# Nanobody mutations against an IrrE N-terminal-like domain

The target is an IrrE N-terminal-like domain-containing protein from Chloroflexota.

Target sequence: MALHDKVLPEDRVVASELTEALRGALVQDTLPCAAAFRLAEERNLPPLAVGQAADALEIRLSACQLGLFGYPGHAKGWATVAERPVSPALKAALLAAAGENRRLTCSQLWELAAQWEVPRLQLGHVADQLGIKIEGCQLGAF

Starting nanobody, numbered sequentially along its chain: DVQLVESGGGLVQPGGSLRLSCAASESISRLLVVAWYRQGPGEQRELVAVIIRNGSTYYADSVKGRFTISRDNAKNMVYLLMSNLRPEDTAVYYCNRGDNAPWGQGTQVTVSS

The predicted pose of the binder on its target:
């Protein structure tokens, strides 16, 4: 028995309804990141709980909103978007937030994208071009 | 929805110091980034300094070593301490949560002998 047994006493009842919701949200047998977040919001669950449920059901996540995973035929999702200029202030904010270690979390990038009203996918691309490692997937994928 | 208002500008001699204030209408901890900008006569607005919620900073080369940005979450304030001021620092100074949000009235800094 693993230290973190994935079976909870109430998983069966909640998991059945969640299982049906997850399977109903699949696109080409995968669960898009955006769909996972919509499901989390609709069911009042933390995003990580949805990601963990998907993992337990062996459902692969797809279409990372930052472009890091789940783009068939491409290593990253940025191959499918046009490059756009990034203001000097946004670039400075990315570098300042990443610090000496050049690391940013998924949620930090979402927050920056919201503050500047730019697409998350574009900001994930910019962060990668700046040599910033993106970590801390809110669904648990990385 | 967080409003930022600049104050603390004035007339100062070269080599002097001045502290600008940026007051937030709500908890400033809701903003990951706050930045100071300036616009001199007939010039484009330029970035001066950035501060992140965790205290990390960035400075334009023209002010590095002379200006210090800081934030006080308890008072909902961001400050720009300007030292060793030069005539070319004369500008209207603005604080903003990004360069895409509406600009405030700014605060005038004039450096002259």
């Amino acid at each position: 028995m693993a230290l973190h047994d994935k079976v909870l006493p109430e998983d069966r009842v909640v998991a059945s309804e969640l299982t049906e919701a997850l399977r109903g949200a699949l696109v080409q047998d995968t669960l898009p990141c955006a769909a996972a977040f919509r499901l989390a919001e609709e069911r009042n669950l933390p995003p990580l709980a949805v990601g963990q449920a998907a993992d337990a059901l062996e459902i692969r996540l797809s279409a990372c909103q930052l472009g890091l995973f789940g783009y068939p035929g491409h290593a990253k999702g940025w191959a499918t978007v046009a490059e756009r200029p990034v203001s000097p202030a946004l670039k400075a904010a990315l570098l300042a937030a990443a610090g000496e270690n050049r690391r940013l979390t998924c949620s930090q990038l979402w927050e920056l994208a919201a503050q500047w009203e730019v697409p998350r996918l574009q900001l994930g691309h910019v962060a990668d071009q700046l040599g910033i490692k993106i970590e801390g997937c809110q669904l648990g994928a990385f | 929805d967080v409003q930022l208002v600049e104050s603390g500008g004035g007339l100062v001699q070269p080599g002097g110091s001045l502290r600008l204030s940026c007051a937030a209408s709500e908890s400033i901890s809701r903003l990951l980034v706050v930045a100071w900008y300036r616009q001199g006569p007939g010039e484009q607005r330029e970035l001066v300094a950035v501060i992140i919620r965790n205290g990390s900073t960035y400075y334009a080369d023209s002010v590095k070593g002379r200006f210090t940005i800081s934030r006080d979450n308890a008072k909902n304030m961001v400050y720009l301490l300007m030292s060793n001021l030069r005539p070319e620092d004369t500008a209207v100074y603005y604080c903003n949560r990004g360069d895409n949000a509406p600009w405030g009235q700014g605060t005038q800094v004039t450096v002259s002998s």

All structures and outcomes described here are computed predictions, not measurements.

## Asp99 and the CDR2 face

The first round mutates the binder's Leu32 to Trp and Asp99 to Ile. Leu32, in CDR1, rests against the target's Glu111 and Leu112 and makes a backbone hydrogen bond to Gln115. Asp99, in CDR3, hydrogen-bonds to the target's Ser87 and Trp116 and touches Ala89. The variant underperforms the starting sequence in silico by a wide margin, and no reliable complex is predicted. Tryptophan may be too bulky here, and isoleucine cannot make the side-chain hydrogen bonds of aspartate.

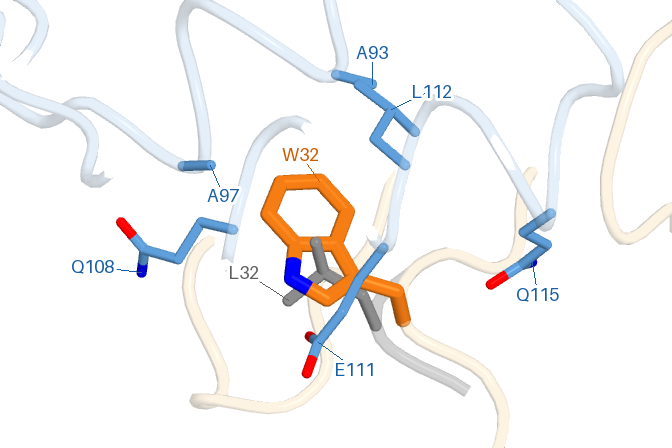
Leu32 to Trp near the target's Glu111, Leu112 and Gln115, with the old side chain gray, the new one orange and target residues blue. The close-ups each come from a single predicted structure, whose polar contacts are dashed; the description keeps to bonds found in a majority of the models.

The second round changes Tyr58, a CDR2 residue lying against the target's Ala92, to Phe, and Asp99 to Lys. This pair also underperforms heavily in silico, with no dependable binding mode. Phenylalanine loses only a hydroxyl, whereas lysine reverses the charge beside Ser87 and Trp116, making it the likelier cause.

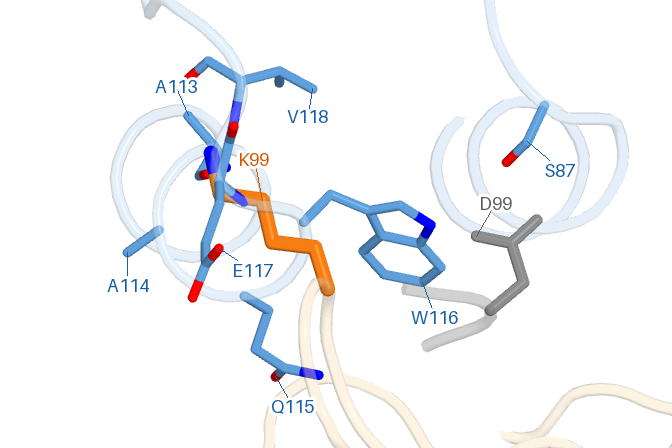
Asp99 to Lys, overlaid on the earlier design's pose, near the target's Ser87, Gln115 and Trp116.

Round three mutates Val50 to Ala and Ser56 to Asp in CDR2. Val50 grazes the target's Ala92 and Ala93, and Ser56 grazes Ala96. In silico the variant falls far below the parent sequence, and its position on the target is uncertain. An alanine-rich helix plausibly suits neither a loss of hydrophobic surface nor a nearby carboxylate.

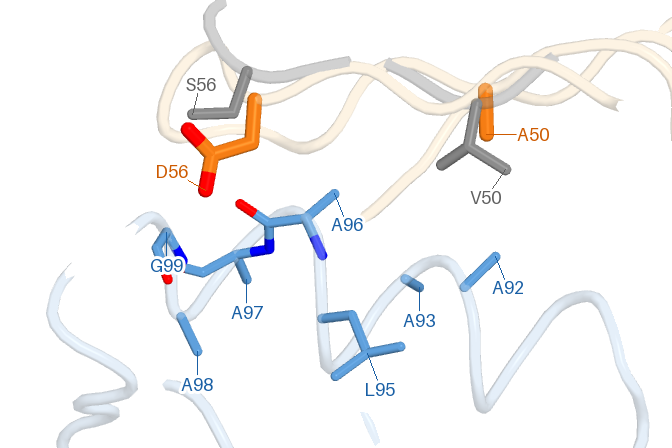
Ser56 to Asp and Val50 to Ala, overlaid on the earlier design's pose, beside the target's Ala92, Ala93 and Ala96.

In round four, Arg53 to Glu alters the CDR2 residue that forms a salt bridge with the target's Glu111, and Tyr58 to Leu replaces the ring over Ala92. The result underperforms severely in silico and yields no trustworthy complex. Repulsion between Glu53 and Glu111 is a likely reason, though the lost ring may contribute.

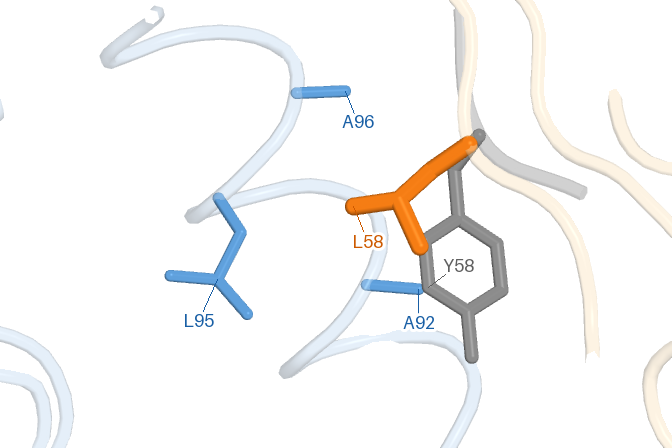
Tyr58 to Leu beside the target's Ala92, Leu95 and Ala96.

## CDR1 and the contact with Ala92

Round five combines Arg30 to Glu, at a CDR1 position with no persistent target contact, with Tyr58 to Phe over Ala92. The variant performs on a par with the parent sequence in silico and is not adopted. Glu30 remains unengaged and Phe58 keeps the Ala92 contact. The hydroxyl therefore seems dispensable, which points further to Lys99 as the problem in round two.

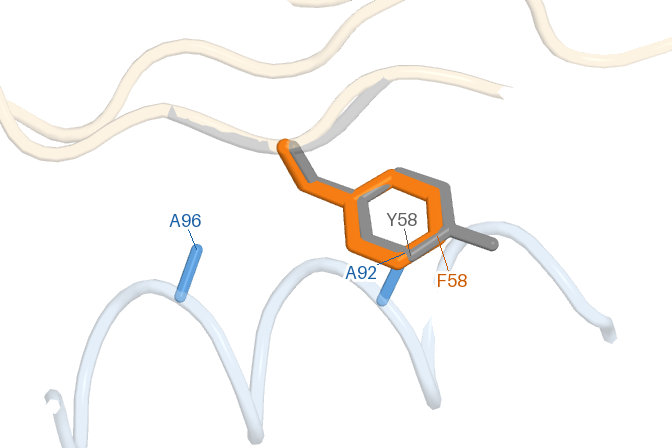
Tyr58 to Phe beside the target's Ala92 and Ala96.

Round six mutates Leu32, which meets Glu111, Leu112 and Gln115, to Ile, and Tyr58, over Ala92, to Thr. It underperforms in silico. Ile32 preserves the leucine's contacts, but Thr58 only brushes Ala92 and Ala96. In CDR3, Asp99 loses Ala89 and Asn100 no longer lies against the target's Trp116. Threonine is probably too short to substitute for the ring.

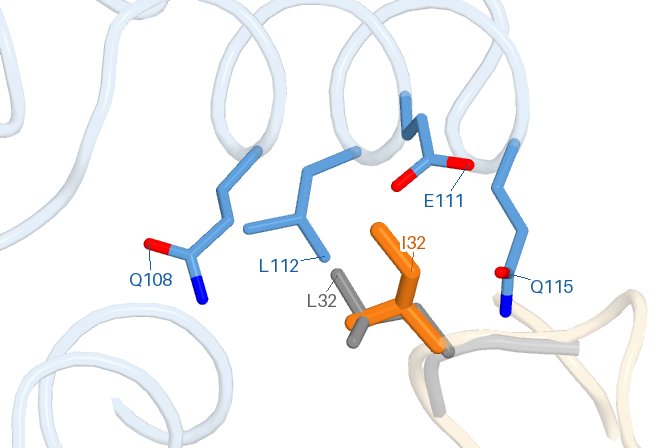
Leu32 to Ile among the target's Gln108, Glu111, Leu112 and Gln115.

The seventh round changes Arg53, the partner of Glu111, to Lys, and Asn100 to Ile. Asn100 leans on Trp116 and hydrogen-bonds to the target backbone at Gln115 and Trp116. A large drop follows in silico, with no credible placement of the nanobody. Isoleucine lacks the amide for those bonds, and lysine may not reproduce the reach and geometry of arginine.

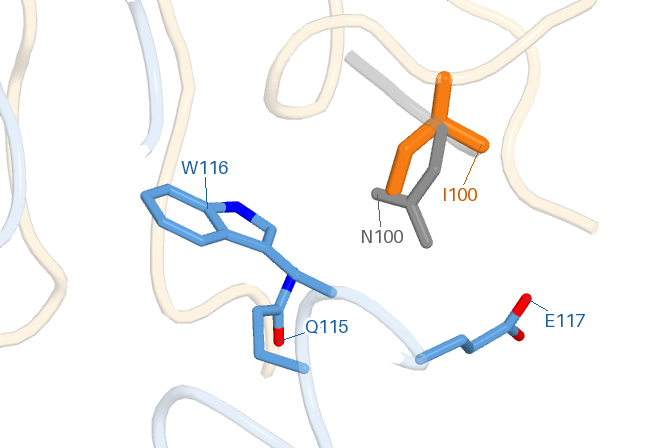
Asn100 to Ile near the target's Gln115, Trp116 and Glu117.

Round eight returns to Leu32 to Ile, beside Glu111 and Leu112, now with Ser56 to Gly at the edge of Ala96. This variant outperforms the starting design in silico and becomes the parent sequence. Ile32 retains the earlier contacts and also nestles against Gln115, while Gly56 still only skims Ala96. The branched side chain may fit the helix better, or glycine may ease the CDR2 turn. The gain cannot be assigned to either alone, but it suggests that Thr58 caused the loss in round six.

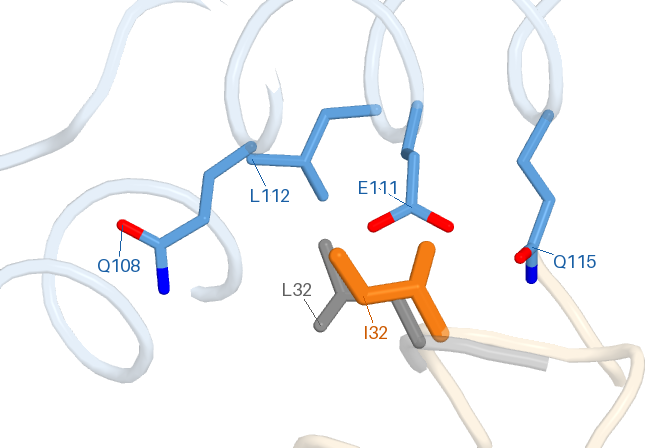
Leu32 to Ile beside the target's Gln108, Glu111, Leu112 and Gln115.

## Around Glu111 and Trp116

Round nine mutates Ile52 to Leu and Asn100 to Lys. In the parent sequence, Ile52 of CDR2 covers the target's Ala93, Ala96 and Ala97, and Asn100 bonds to the backbone of Gln115 and Trp116. The pair underperforms markedly in silico. Leu52 reaches the same alanines, but Lys100 exchanges the asparagine's interactions for contact and a salt bridge with the target's Glu117, and Asp99 loses Ala89. The new ion pair apparently does not compensate for the other changes.

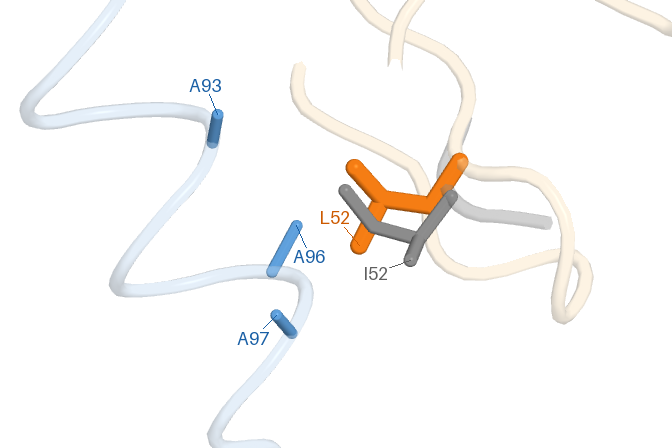
Ile52 to Leu over the target's Ala93, Ala96 and Ala97.

Round ten changes Ile32 to Thr and Arg53 to Gly, both residues that contact Glu111. In silico the variant greatly underperforms the parent sequence. Thr32 keeps only a hydrogen bond to Gln115, and Gly53 makes no lasting contact. The binder's Val33 also loses its backbone bond to Gln115, framework Tyr37 leaves Ala89, and Val50 leaves Ala93. Removing the nonpolar contact and salt bridge together seems to loosen the wider interface.

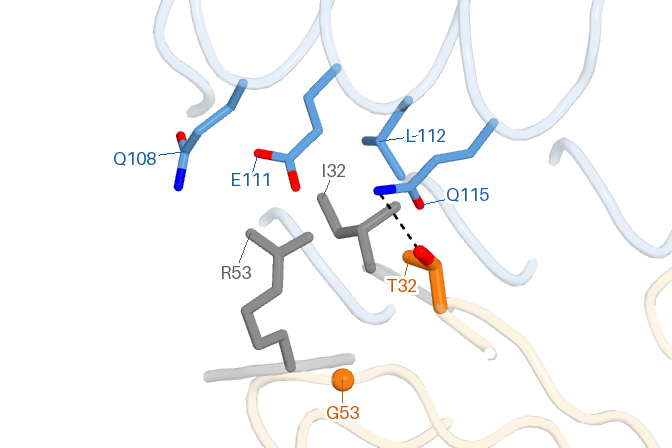
Ile32 to Thr and Arg53 to Gly near the target's Glu111, Leu112 and Gln115.

In round eleven, Gly56, at the margin of Ala96, becomes Phe, and Asp99, bonded to Ser87 and Trp116, becomes Met. The design underperforms sharply in silico and has no well-defined bound orientation. Methionine cannot replace the carboxylate's hydrogen bonds, and a ring at position 56 may crowd the helix.

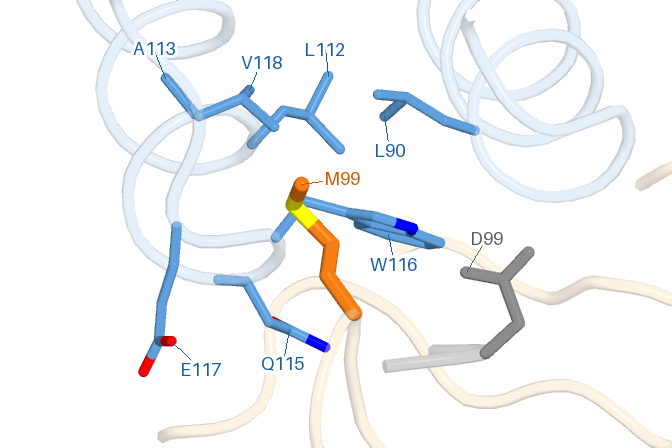
Asp99 to Met, overlaid on the earlier design's pose, near the target's Gln115, Trp116 and Glu117.

Round twelve pairs Tyr58 to His, over Ala92, with Asn100 to Lys, beside Gln115 and Trp116. It underperforms in silico, although His58 touches Leu95 and Ala96 as well as Ala92, and Asp99 gains contact with the surface of Trp116. Lys100 again trades hydrogen bonds to the target backbone for a salt bridge with Glu117. That exchange, shared with round nine, is a plausible cost.

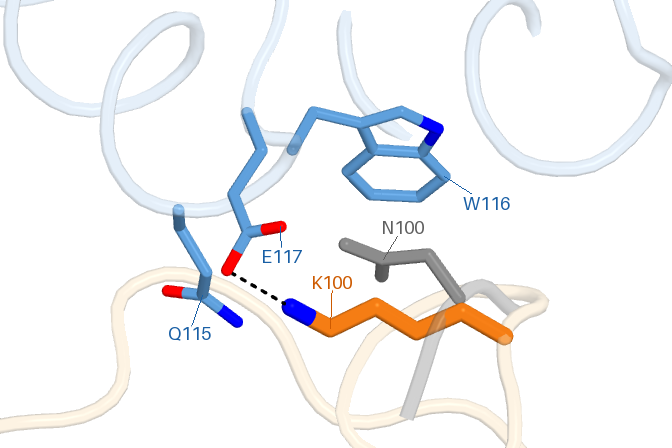
Asn100 to Lys beside the target's Gln115, Trp116 and Glu117.

Round thirteen preserves both charges, with Arg53 to Lys opposite Glu111 and Asp99 to Glu opposite Ser87, Ala89 and Trp116. The parent sequence outperforms this variant in silico. Lys53 does not sustain the salt bridge. Glu99 keeps Ser87 and Ala89 but rests against Trp116 without hydrogen-bonding to it, and Asn100 no longer leans on that ring. Side-chain geometry appears to matter as well as charge.

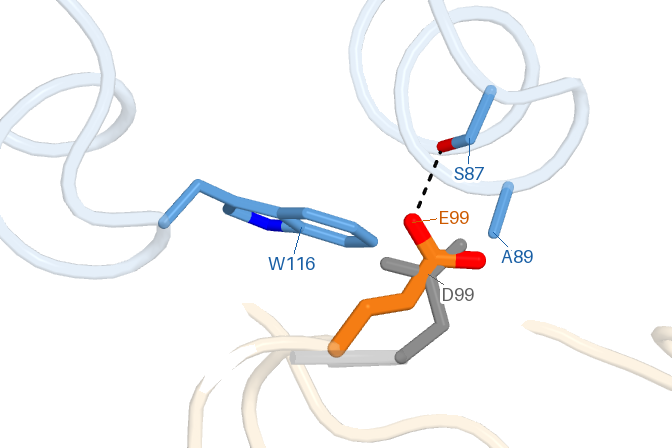
Asp99 to Glu among the target's Ser87, Ala89 and Trp116.

## The alanine-rich helix and its neighbours

Round fourteen mutates Ile32, against Glu111, Leu112 and Gln115, to Val, and Ile52, over Ala93, Ala96 and Ala97, to Leu. These mutations underperform in silico. Leu52 keeps its partners, while Val32 retains its backbone bond to Gln115 but no longer nestles against it. The binder's Arg97, in CDR3, also loses a backbone bond to Gln115. Valine may be a little too small, although a cost from Leu52 cannot be excluded.

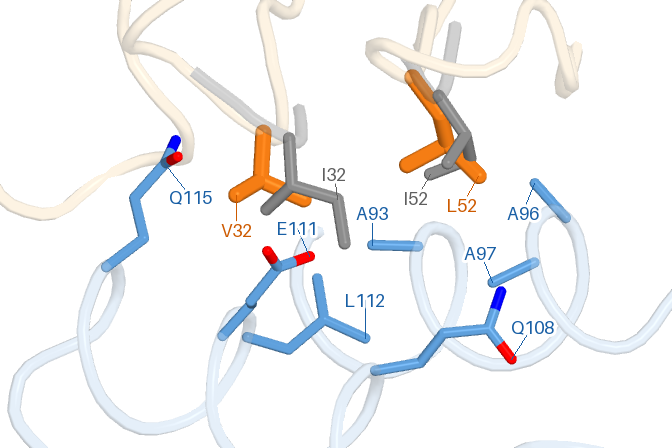
Ile32 to Val and Ile52 to Leu near the target's Ala93, Ala96, Ala97, Leu112 and Gln115.

Round fifteen changes Arg53, paired with Glu111, to Ile, and Gly56, beside Ala96, to Leu. The variant underperforms by a large margin in silico, and no convincing complex emerges. Isoleucine cannot form the salt bridge, and bulk at position 56 may again be unwelcome.

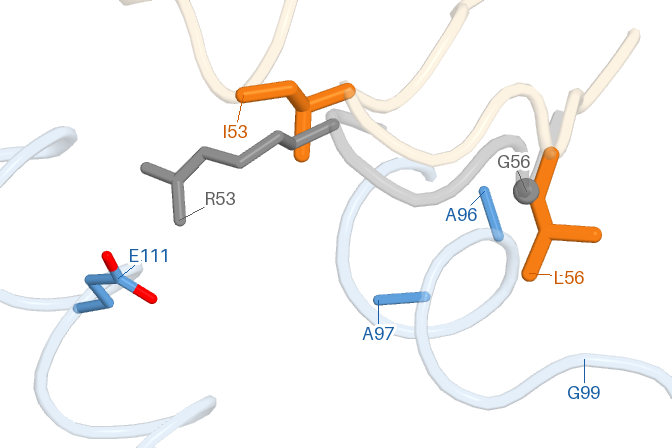
Gly56 to Leu and Arg53 to Ile near the target's Ala96, Ala97 and Glu111.

In round sixteen, Ile52, spanning Ala93, Ala96 and Ala97, becomes Ala, and Gly98, a CDR3 residue that grazes Trp116, becomes Asp. The variant strongly outperforms the parent sequence in silico and replaces it. Ala52 touches only Ala97, and Asp98 lies against Trp116. Elsewhere, Ile32 gains the target's Gln108, Val33 shifts from Trp116 to Leu112, Val50 shifts from Ala93 to Ala92, and Asp99 loses its hydrogen bond to Trp116. A smaller residue at 52 may let the nanobody settle closer, and Asp98 may support the tryptophan, but their contributions are not separated.

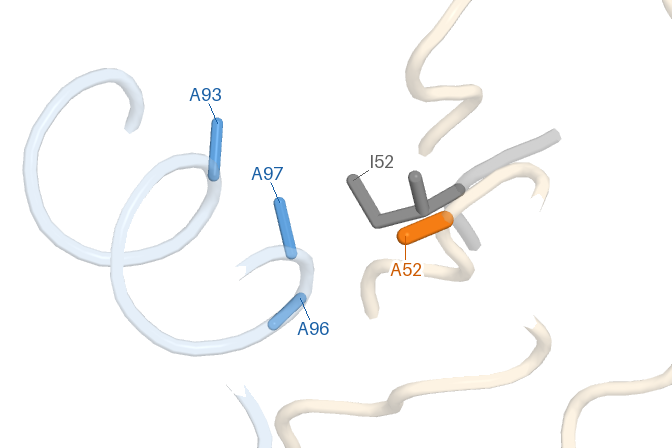
Ile52 to Ala facing the target's Ala93, Ala96 and Ala97.

Round seventeen mutates Tyr58, which now covers Ala92, Leu95 and Ala96, to Arg, and Arg97, which lies against Gln115 and hydrogen-bonds with it, to Ser. In silico this design underperforms the new parent sequence substantially, with no reliable docking geometry. A charged side chain probably suits the nonpolar patch poorly, and serine is too short to cover Gln115 as arginine does.

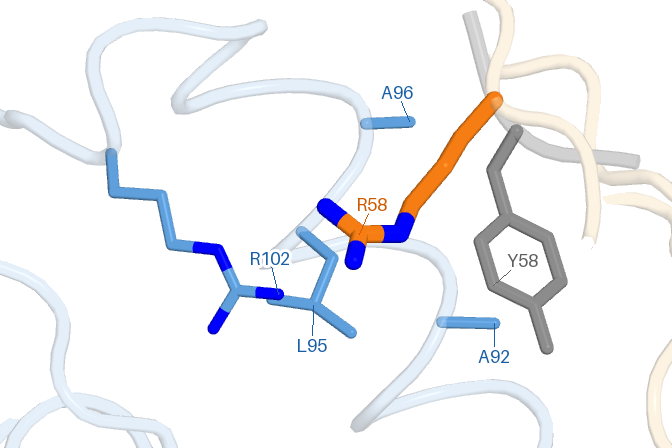
Tyr58 to Arg near the target's Ala92, Leu95, Ala96 and Arg102.

Round eighteen changes Tyr58, on that same patch, to Trp, and Asp99, which bonds to Ser87 and touches Ala89 and Trp116, to Phe. The variant underperforms considerably in silico. Trp58 reaches only Ala92, and Phe99 only Trp116. Val33 regains Trp116 and Ala52 adds Ala96, but Ile32 loses Gln108. The larger rings seem to fit less well, and the bond to Ser87 is forfeited.

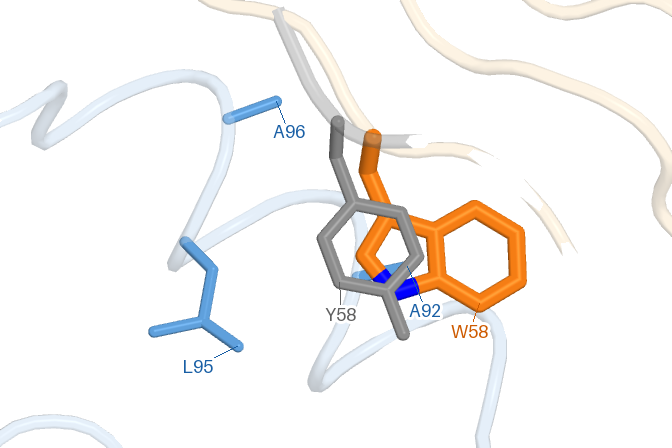
Tyr58 to Trp beside the target's Ala92, Leu95 and Ala96.

## The assembled interface

The best design is that of round sixteen, carrying Leu32 to Ile, Ile52 to Ala, Ser56 to Gly and Gly98 to Asp. It far outperforms the starting nanobody in silico, and its interface is predicted with confidence.

Final sequence: DVQLVESGGGLVQPGGSLRLSCAASESISRLIVVAWYRQGPGEQRELVAVIARNGGTYYADSVKGRFTISRDNAKNMVYLLMSNLRPEDTAVYYCNRDDNAPWGQGTQVTVSS

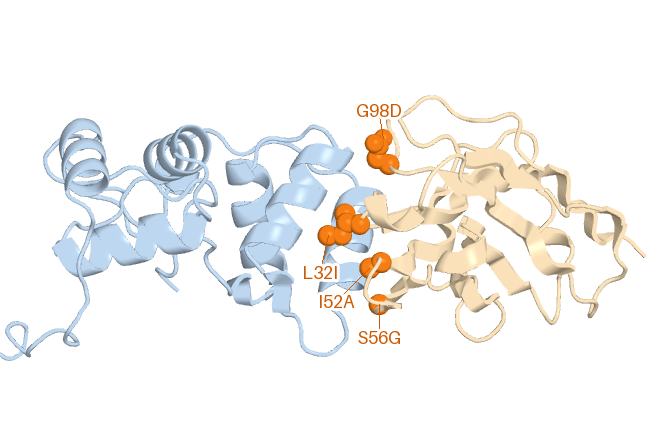
The whole final complex, with the target pale blue, the binder pale orange and side chains that differ from the start as orange spheres.

Because mutations were tested in pairs, preferences at single positions remain inferences. On the target's alanine-rich helix, the predictions favor a close nonpolar fit. The binder's Tyr37 and Leu47 meet Ala89, Val33 meets Ala93, Val50 meets Ala92 and Ala96, and a small Ala52 meets Ala97, whose backbone also bonds to Asn54. Position 58 suits tyrosine, or probably phenylalanine, and position 56 is best kept small.

On the neighbouring helix, the predictions favor isoleucine at binder position 32 against Gln108, Glu111 and Leu112, and arginine at 53 for the salt bridge to Glu111. The target's Gln115 is held by backbone hydrogen bonds from Ile32, Val33 and Arg97. Aspartates at 98 and 99 lie against Trp116, with Asp99 also bonding to Ser87.

The predictions argue against replacing Arg53 or Asp99, even with residues of like charge, and against bulk or an acid at 56. They also disfavor tryptophan or threonine at 32, and giving up Asn100 for a salt bridge to the target's Glu117.